Scientist: How does a nanobody grip a site where aromatic and aliphatic side chains lie among polar groups, which cost energy to strip of water? The target is a copper-binding protein from Roseobacteraceae.

Target sequence: MYNSVRKTAMVSVTVGLVLSAGSAVAQTHYVLIHDRGFFPAVTYLQPGDKVQFTNEASDVRSILGDRKSWKSGNMSRGQTFTYPVDSKTPLQFVATGETRYGEVSYTGEISFAAPPLSE

Starting nanobody: DVQLVESGGGLVQAGGSLRLSCAASGFTFRVYLMYWGRQAPGKGREWVSGIDPVGNQTAYASSVKGRFTISRDNAKNTLYLQMNNLKPEDTALYYCARIADEYSGSGETYWGQGTQVTVSS

This is the structural model for those sequences.
């Protein structure tokens, strides 16, 4: 009886020629839209990254970048919207919506600063 | 497969406290934003509290701020909600949720079956 004595085959650990070129792949950052705000309230990222918004509010929401620089359009509950960020993207954005109790509006923010230390 | 299992609910008198737990499995818990929601009988879902992956940023609905505290233990893949000074209007099914992401292929929020909290006056 032989047991996996194929000694030569098991030493072939081909470390993949995955040359990490150091080029950053765009990171996707996730932001929840809820009935009364964004979470996180501040998203720390770098130019070239993306932000994916998910609407978990009870009603439709629309997001507008500061100075009307960009817009999501109407987002039904459960819909997502992904926005690519560059160095010229304004830092603030606003969600607006119509509810049966009236209009709602609230602000969220991106930051290119280093995130606060939390350990 | 993603699983979220809530526990710690029960019947409590107004002014009392409960601590909810949410055991997560089937995904890399420590990289996801997590939150608690609740649904009272005959009402829609209400967002309660959220916490970022590292536990640095937290947020609360105004109705629970100052009374509830969200936390997570990434080594145990567990999300918590400490509920103090409970009121009858806190009566609801409480569930934990993992935020949607496009890489999971679903684009949908995952949530558990919930744990019932009933606050008597």
């Amino acid at each position: 009886m032989y047991n996996s004595v194929r000694k030569t085959a098991m030493v072939s650990v081909t470390v993949g020629l995955v040359l990490s070129a150091g080029s950053a792949v765009a990171q996707t950052h996730y932001v929840l839209i809820h009935d009364r705000g964004f979470f996180p309230a501040v998203t720390y990222l770098q130019p070239g990254d993306k932000v994916q918004f998910t609407n978990e509010a009870s009603d439709v929401r629309s997001i507008l970048g500061d100075r009307k620089s960009w817009k999501s359009g109407n987002m039904s509950r459960g819909q997502t919207f992904t926005y690519p960020v560059d160095s010229k993207t304004p830092l603030q954005f606003v969600a607006t919506g119509e509810t049966r109790y009236g209009e709602v509006s609230y602000t969220g923010e991106i930051s290119f600063a280093a995130p606060p230390l939390s350990e | 497969d993603v699983q979220l299992v809530e526990s710690g609910g029960g019947l409590v008198q107004a002014g009392g406290s409960l601590r909810l737990s949410c055991a997560a499995s089937g995904f890399t818990f420590r990289v996801y934003l997590m939150y608690w929601g609740r649904q009272a009988p005959g009402k829609g879902r209400e967002w309660v509290s959220g916490i970022d992956p590292v536990g640095n940023q937290t947020a609360y609905a105004s109705s629970v701020k100052g009374r509830f505290t969200i936390s997570r233990d990434n080594a145990k893949n567990t999300l918590y909600l400490q509920m103090n000074n409970l009121k009858p209007e806190d009566t609801a099914l409480y569930y934990c949720a993992r935020i949607a992401d496009e890489y999971s292929g679903s684009g949908e929020t995952y949530w558990g079956q919930g744990t019932q909290v009933t606050v008597s006056s």

Colleague: All structures and outcomes here are computed, and none has been tested experimentally. Numbering runs sequentially along each chain, without an antibody scheme.

Initially, the binder's L33 and A59 rest against target F39, its Y35, W47 and I99 against target L32, and its D101 against target Y30. Framework R45 forms a salt bridge with target E56. This design is the current lead until another beats it, and each new design is built on the current lead.

Scientist: Is the design with G50H and I51E a stronger binder or a weaker one?

Colleague: A weaker one, by prediction. Both original CDR2 residues only graze target F39, and the variant has no reliable pose. Added bulk or charge may fit poorly, but no contacts confirm that.

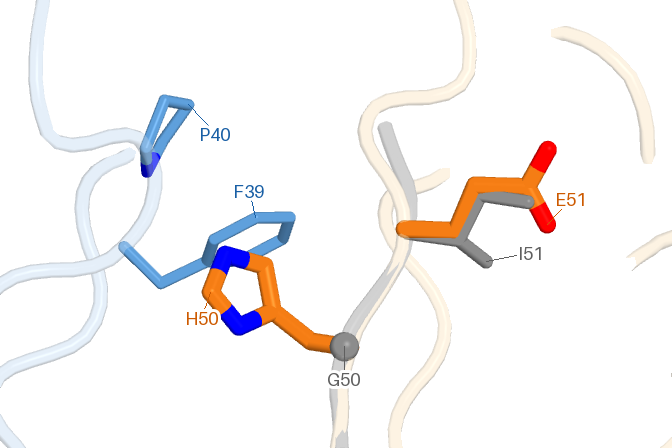
G50H and I51E laid onto the earlier pose near target F39 and P40, with old side chains gray, new ones orange and target residues blue. In every panel, a dashed line is a polar contact in that particular model; some don't hold up in repeat predictions, and the text doesn't count them.

Scientist: Would L33M with G50W bind better or worse than the current lead?

Colleague: Worse, as modelled. L33 in CDR1 originally lies against target F39 and P40, while the variant cannot be placed confidently. Both designs that enlarge G50 lose, which hints at limited room, though neither isolates that edit.

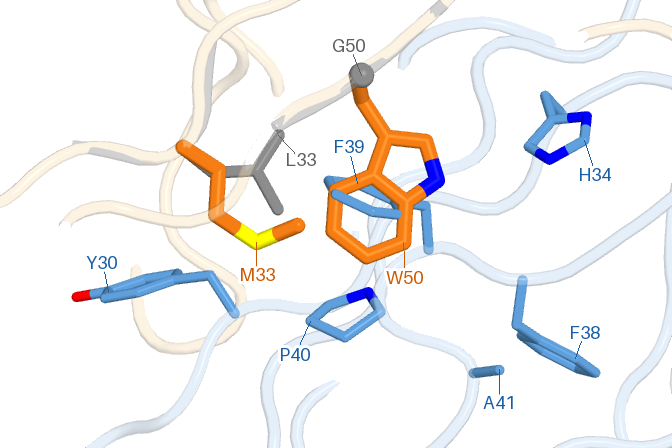
L33M and G50W laid onto the earlier pose, near target Y30, H34, F39 and P40.

Scientist: What do I99V and A100Y do to binding?

Colleague: They are predicted to weaken it. In CDR3, I99 meets target L32, and A100 brushes target Y30 and Q52. Valine may cover less and tyrosine may crowd, but the new pose is too uncertain to tell.

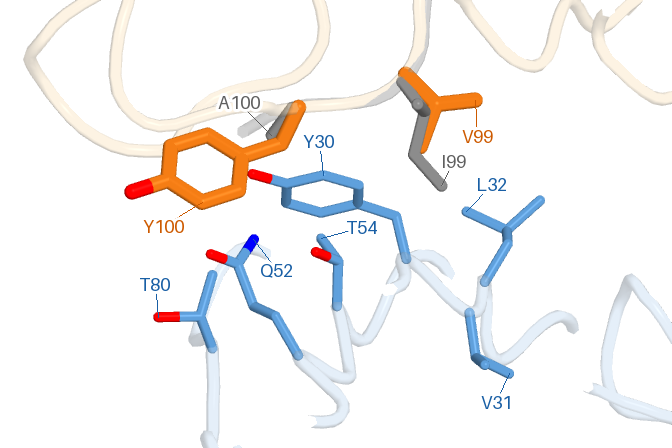
I99V and A100Y laid onto the earlier pose, near target Y30, L32 and Q52.

Scientist: I'm deciding whether to order V31I with Y32P. Does it bind better or worse?

Colleague: Better, by prediction, so it becomes the current lead. Neither CDR1 position holds a steady target contact before or after. Elsewhere, binder L33 gains packing against target Y30, and binder R45 loses its salt bridge. Proline restricts the backbone, so the pair may help by shaping the loop.

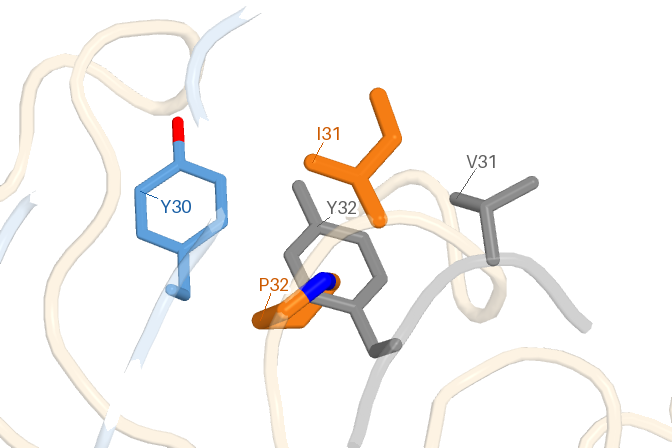
V31I and Y32P near target Y30.

Scientist: Does A100V with G105E show enhanced affinity over the current lead?

Colleague: No, its computed affinity is diminished. In CDR3, V100 still skims target Y30 but no longer Q52, and E105 makes a backbone hydrogen bond to target T80 where glycine had no lasting contact. The binder shifts, regaining the R45 salt bridge while its T109 loses a hydrogen bond to target E56. These mixed changes don't clearly explain the loss.

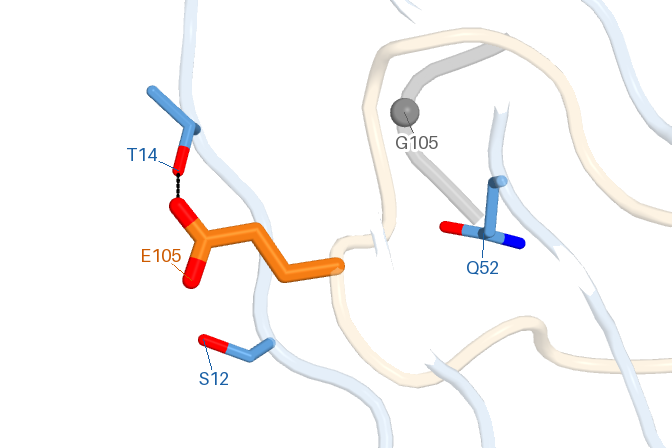
G105E, with the old binder laid onto the new pose, near target S12, T14 and Q52.

Scientist: Does L33A make a stronger binder or a weaker one?

Colleague: A far weaker one, as computed. The leucine spans target Y30, V31, F39 and P40, and with alanine no dependable pose emerges. A methyl group is probably too small to cover this hydrophobic patch.

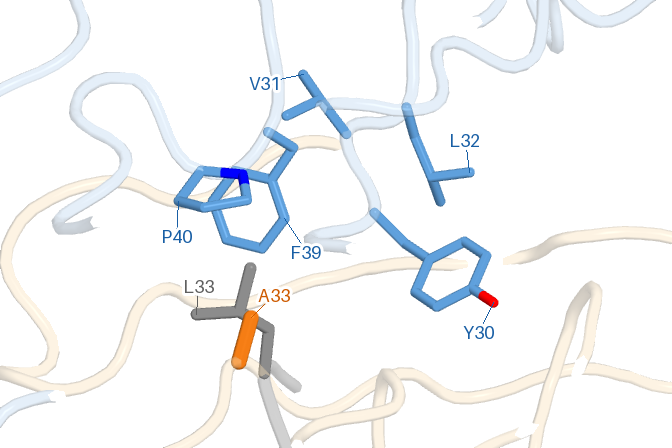
L33A near target Y30, V31, L32, F39 and P40.

Scientist: Would D52V with N56P bind better or worse?

Colleague: Better, as modelled, and both CDR2 edits join the current lead. D52 hardly reaches target F39, whereas valine nestles against F39 and P40. Position 56 trades target S118 for P116, and as the binder shifts, its L33 stops packing against target P40. Two polar side chains give way to nonpolar ones facing nonpolar rings, which plausibly makes burial cheaper, though their contributions can't be separated.

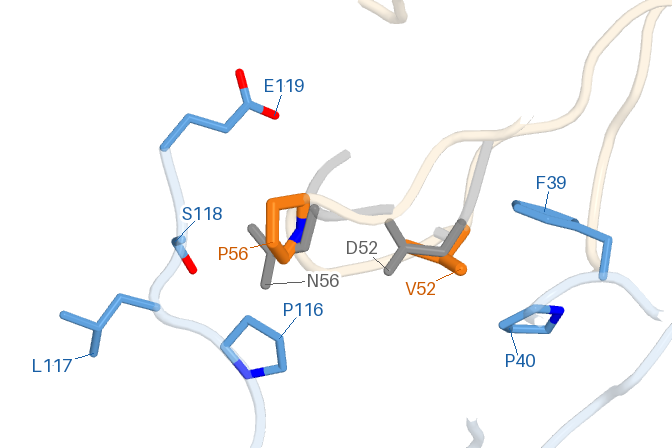
D52V and N56P near target F39, P40, P116 and S118.

Scientist: What do I31V and D101R do to binding?

Colleague: They are expected to weaken it. Binder position 31 loses its light touch on target Y30, while arginine in CDR3 lies against that ring as aspartate did. The pose moves, and binder E102 loses a hydrogen bond to target T28. The shorter side chain at 31 or the reversed charge at 101 could be responsible.

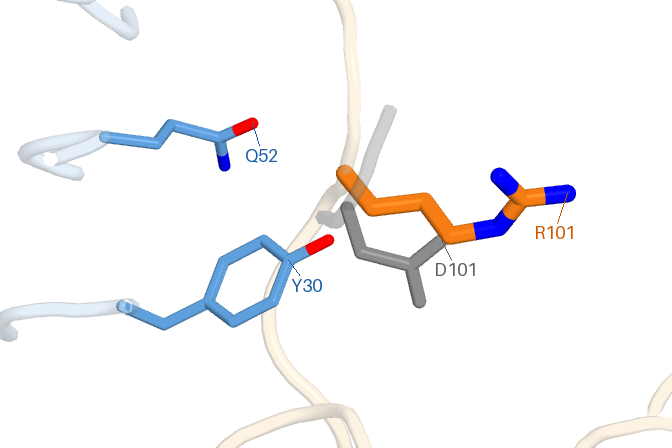
D101R near target Y30 and Q52.

Scientist: Suppose I order L33A with P56G. Does binding improve or drop?

Colleague: It drops sharply, by prediction. L33 covers target Y30, V31, L32 and F39, but in the shifted pose alanine only grazes F39. Glycine gives up the proline's contact with target P116 and probably loosens the loop. Since L33A alone was very costly in an earlier design, the glycine's share is unclear.

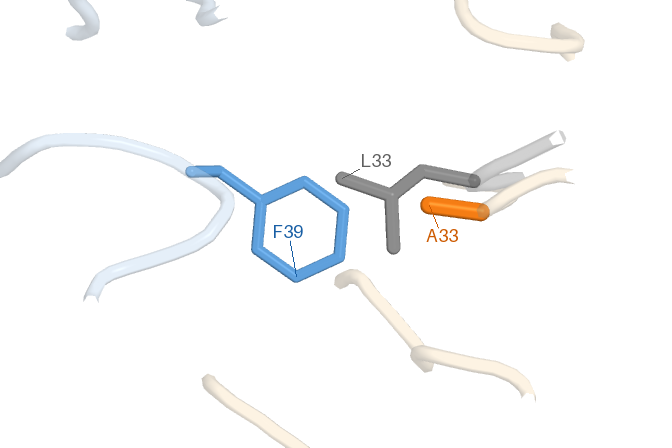
L33A, with the old binder laid onto the new pose, near target F39.

Scientist: Does L33V with Y103R enhance affinity?

Colleague: No, predicted affinity falls. Valine keeps target Y30 and F39 but no longer reaches target V31 and L32. In CDR3, Y103 brushes target Y30, and arginine adds only a faint touch on target T28. The lost packing suggests that position 33 needs length as well as hydrophobicity, although the arginine may also matter.

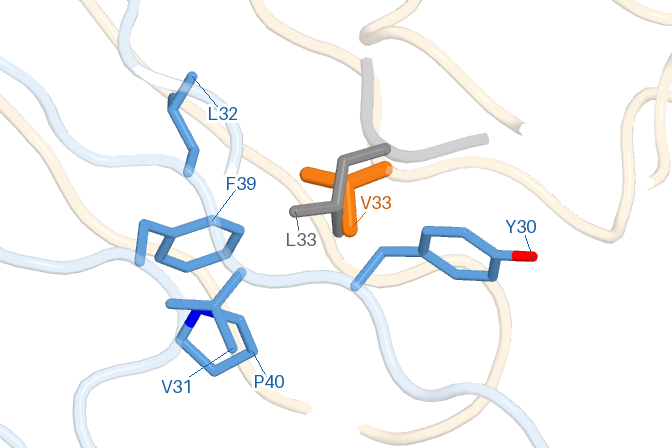
L33V near target Y30, V31, L32, F39 and P40.

Scientist: Which describes L33A with Q57E, a stronger binder or a weaker one?

Colleague: A weaker one, as modelled. Of the leucine's partners, alanine retains only target F39. In CDR2, Q57 skims target F39, P40, V42 and Y44, whereas glutamate lies against target P40 and A41 and hydrogen bonds to the A41 backbone. The binder moves, restoring the R45 salt bridge and bringing its I99 onto target F39, but losing the T109 hydrogen bond. The new contacts apparently cannot make up for the leucine.

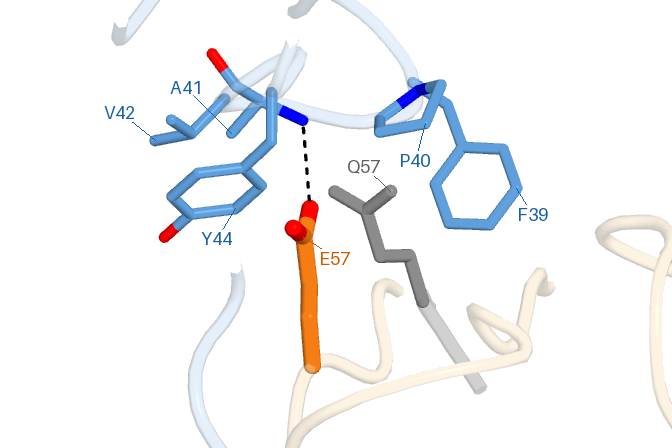
Q57E near target F39, P40, A41, V42 and Y44.

Scientist: Would A59M with D101L bind better or worse than the current lead?

Colleague: Worse, by prediction. Methionine in CDR2 meets target F39 as alanine did, and leucine meets target Y30 as aspartate did. The pose shifts and binder L33 regains target P40, so the contacts don't account for the loss. Adding hydrophobic bulk beside an aromatic ring is evidently no guarantee of a gain.

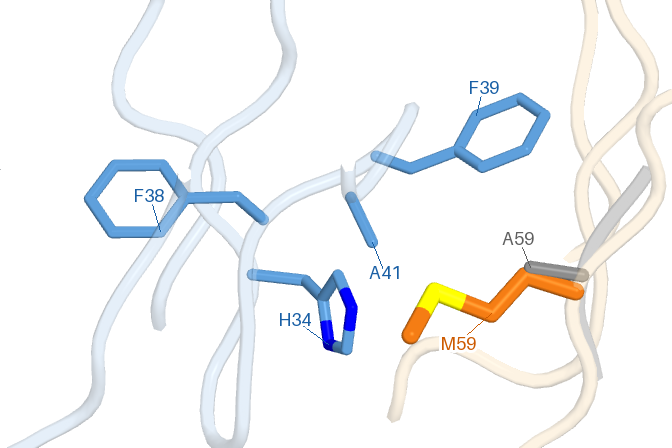
A59M near target H34, F38, F39 and A41.

Scientist: What do A59T and Y103L do to binding?

Colleague: They weaken it, as computed. Threonine only brushes target F39, where alanine sat snugly, and L103 loses the tyrosine's slight contact with target Y30. In the shifted pose, binder L33 swaps target V31 for P40, and binder Q57 gains a hydrogen bond to the target A41 backbone while E102 loses its bond to target T28. Both designs that enlarge A59 lose, so a small residue may fit best, but each carries a second edit.

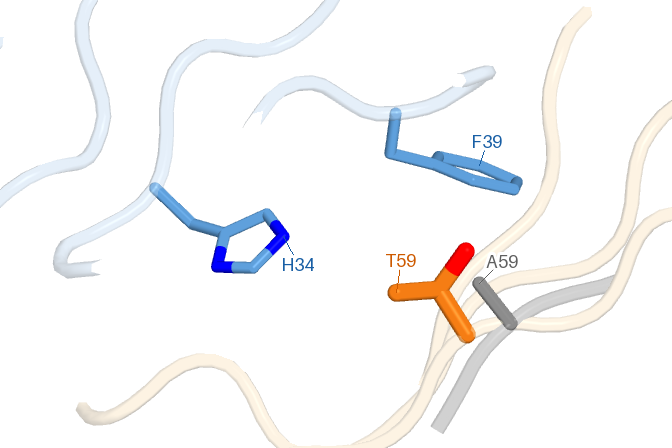
A59T near target H34 and F39.

Scientist: I'm considering ordering D101Q. Does it bind better or worse?

Colleague: Neither; it is predicted to bind about the same, so the current lead keeps D101. Glutamine rests on target Y30 just as aspartate does, and as the pose shifts, binder E102 moves its hydrogen bond from target T28 to T80. The negative charge at 101 therefore looks dispensable.

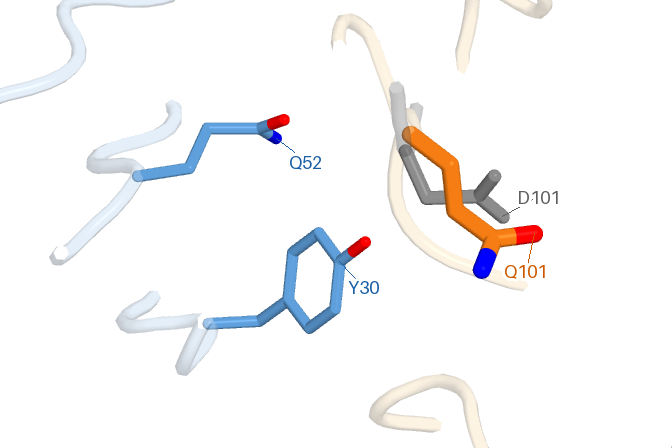
D101Q near target Y30 and Q52.

Scientist: Does T58W with A100S show enhanced affinity?

Colleague: No, its modelled affinity is comparable, and neither edit is kept. Tryptophan in CDR2 only grazes target F39, like threonine, so its bulk seems to go unused. A100 makes a backbone hydrogen bond to target Q52, which serine replaces with light touches on target Y30, Q52, T54 and T80. The binder shifts and its L33 regains target P40, so gains and losses may cancel.

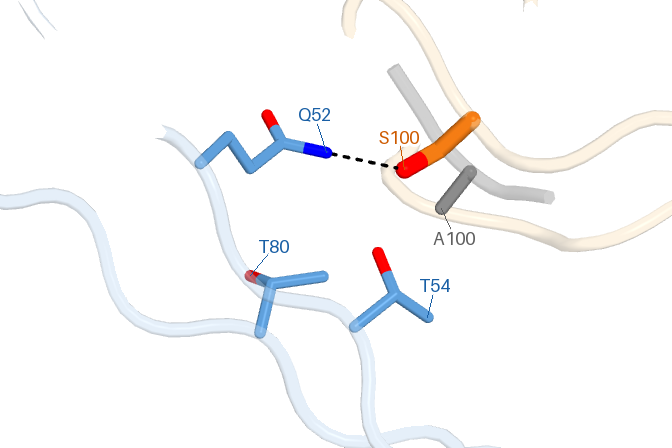
A100S near target Q52, T54 and T80.

Scientist: Is Y35V a stronger binder than the current lead, or a weaker one?

Colleague: A stronger one, by prediction, so the edit is kept. In CDR1, Y35 lies against target L32 and E56 and hydrogen bonds to E56, whereas valine only skims L32. The pose shifts, with binder L33 gaining target P40 and binder W47 leaving target F39. The contacts alone don't explain the gain. Perhaps the smaller side chain lets the surfaces settle together, or the tyrosine's hydrogen bond never repaid the cost of shedding water.

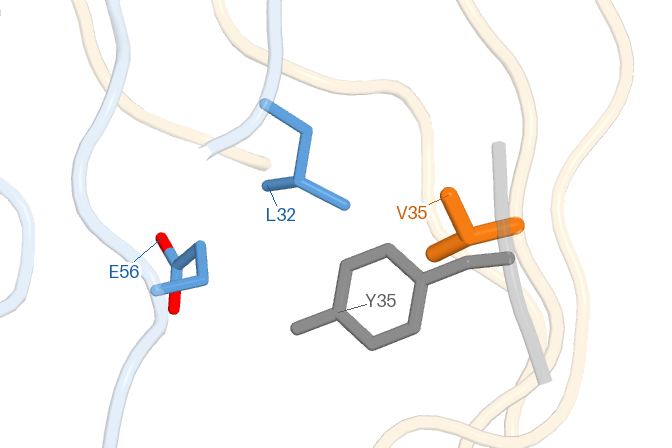
Y35V near target L32 and E56.

Scientist: Which design is best overall?

Colleague: That one, which carries V31I, Y32P, Y35V, D52V and N56P. It is predicted to bind far better than the starting nanobody, with moderate confidence in its modelled interface.

Final nanobody: DVQLVESGGGLVQAGGSLRLSCAASGFTFRIPLMVWGRQAPGKGREWVSGIVPVGPQTAYASSVKGRFTISRDNAKNTLYLQMNNLKPEDTALYYCARIADEYSGSGETYWGQGTQVTVSS

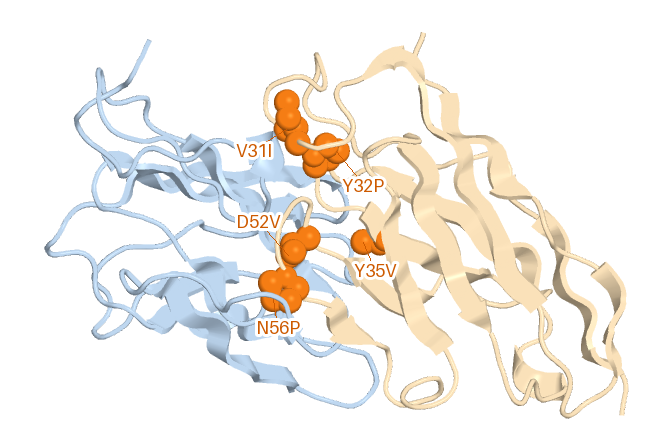
The whole final complex, with the target pale blue, the binder pale orange and the side chains that differ from the start as orange spheres.

Scientist: So what does this target want from a binder?

Colleague: The predictions favor well-fitted nonpolar cover over target Y30, V31, F39 and P40. Leucine at binder position 33 has the clearest support. Binder V52 against target F39 and P40 and binder P56 against target P116 are favored as a pair, as are I31 and P32 in CDR1. At 35, valine is preferred to tyrosine. Around that core, binder A59 meets target F39, W47 meets target H34, and I99 meets target L32 and T54.

CDR3 supplies much of the polar edge, with hydrogen bonds from the A100 backbone to target Q52, from E102 to target T28 and Y30, and from T109 to target E56. Binder Q57 adds one to the backbone of target V42, and position 101 accepts aspartate or glutamine.

Above all, the predictions argue against shortening L33. More tentatively, since these edits came in pairs, they disfavor enlarging G50 or A59, putting valine or tyrosine at 100, and putting arginine or leucine at 101 or 103.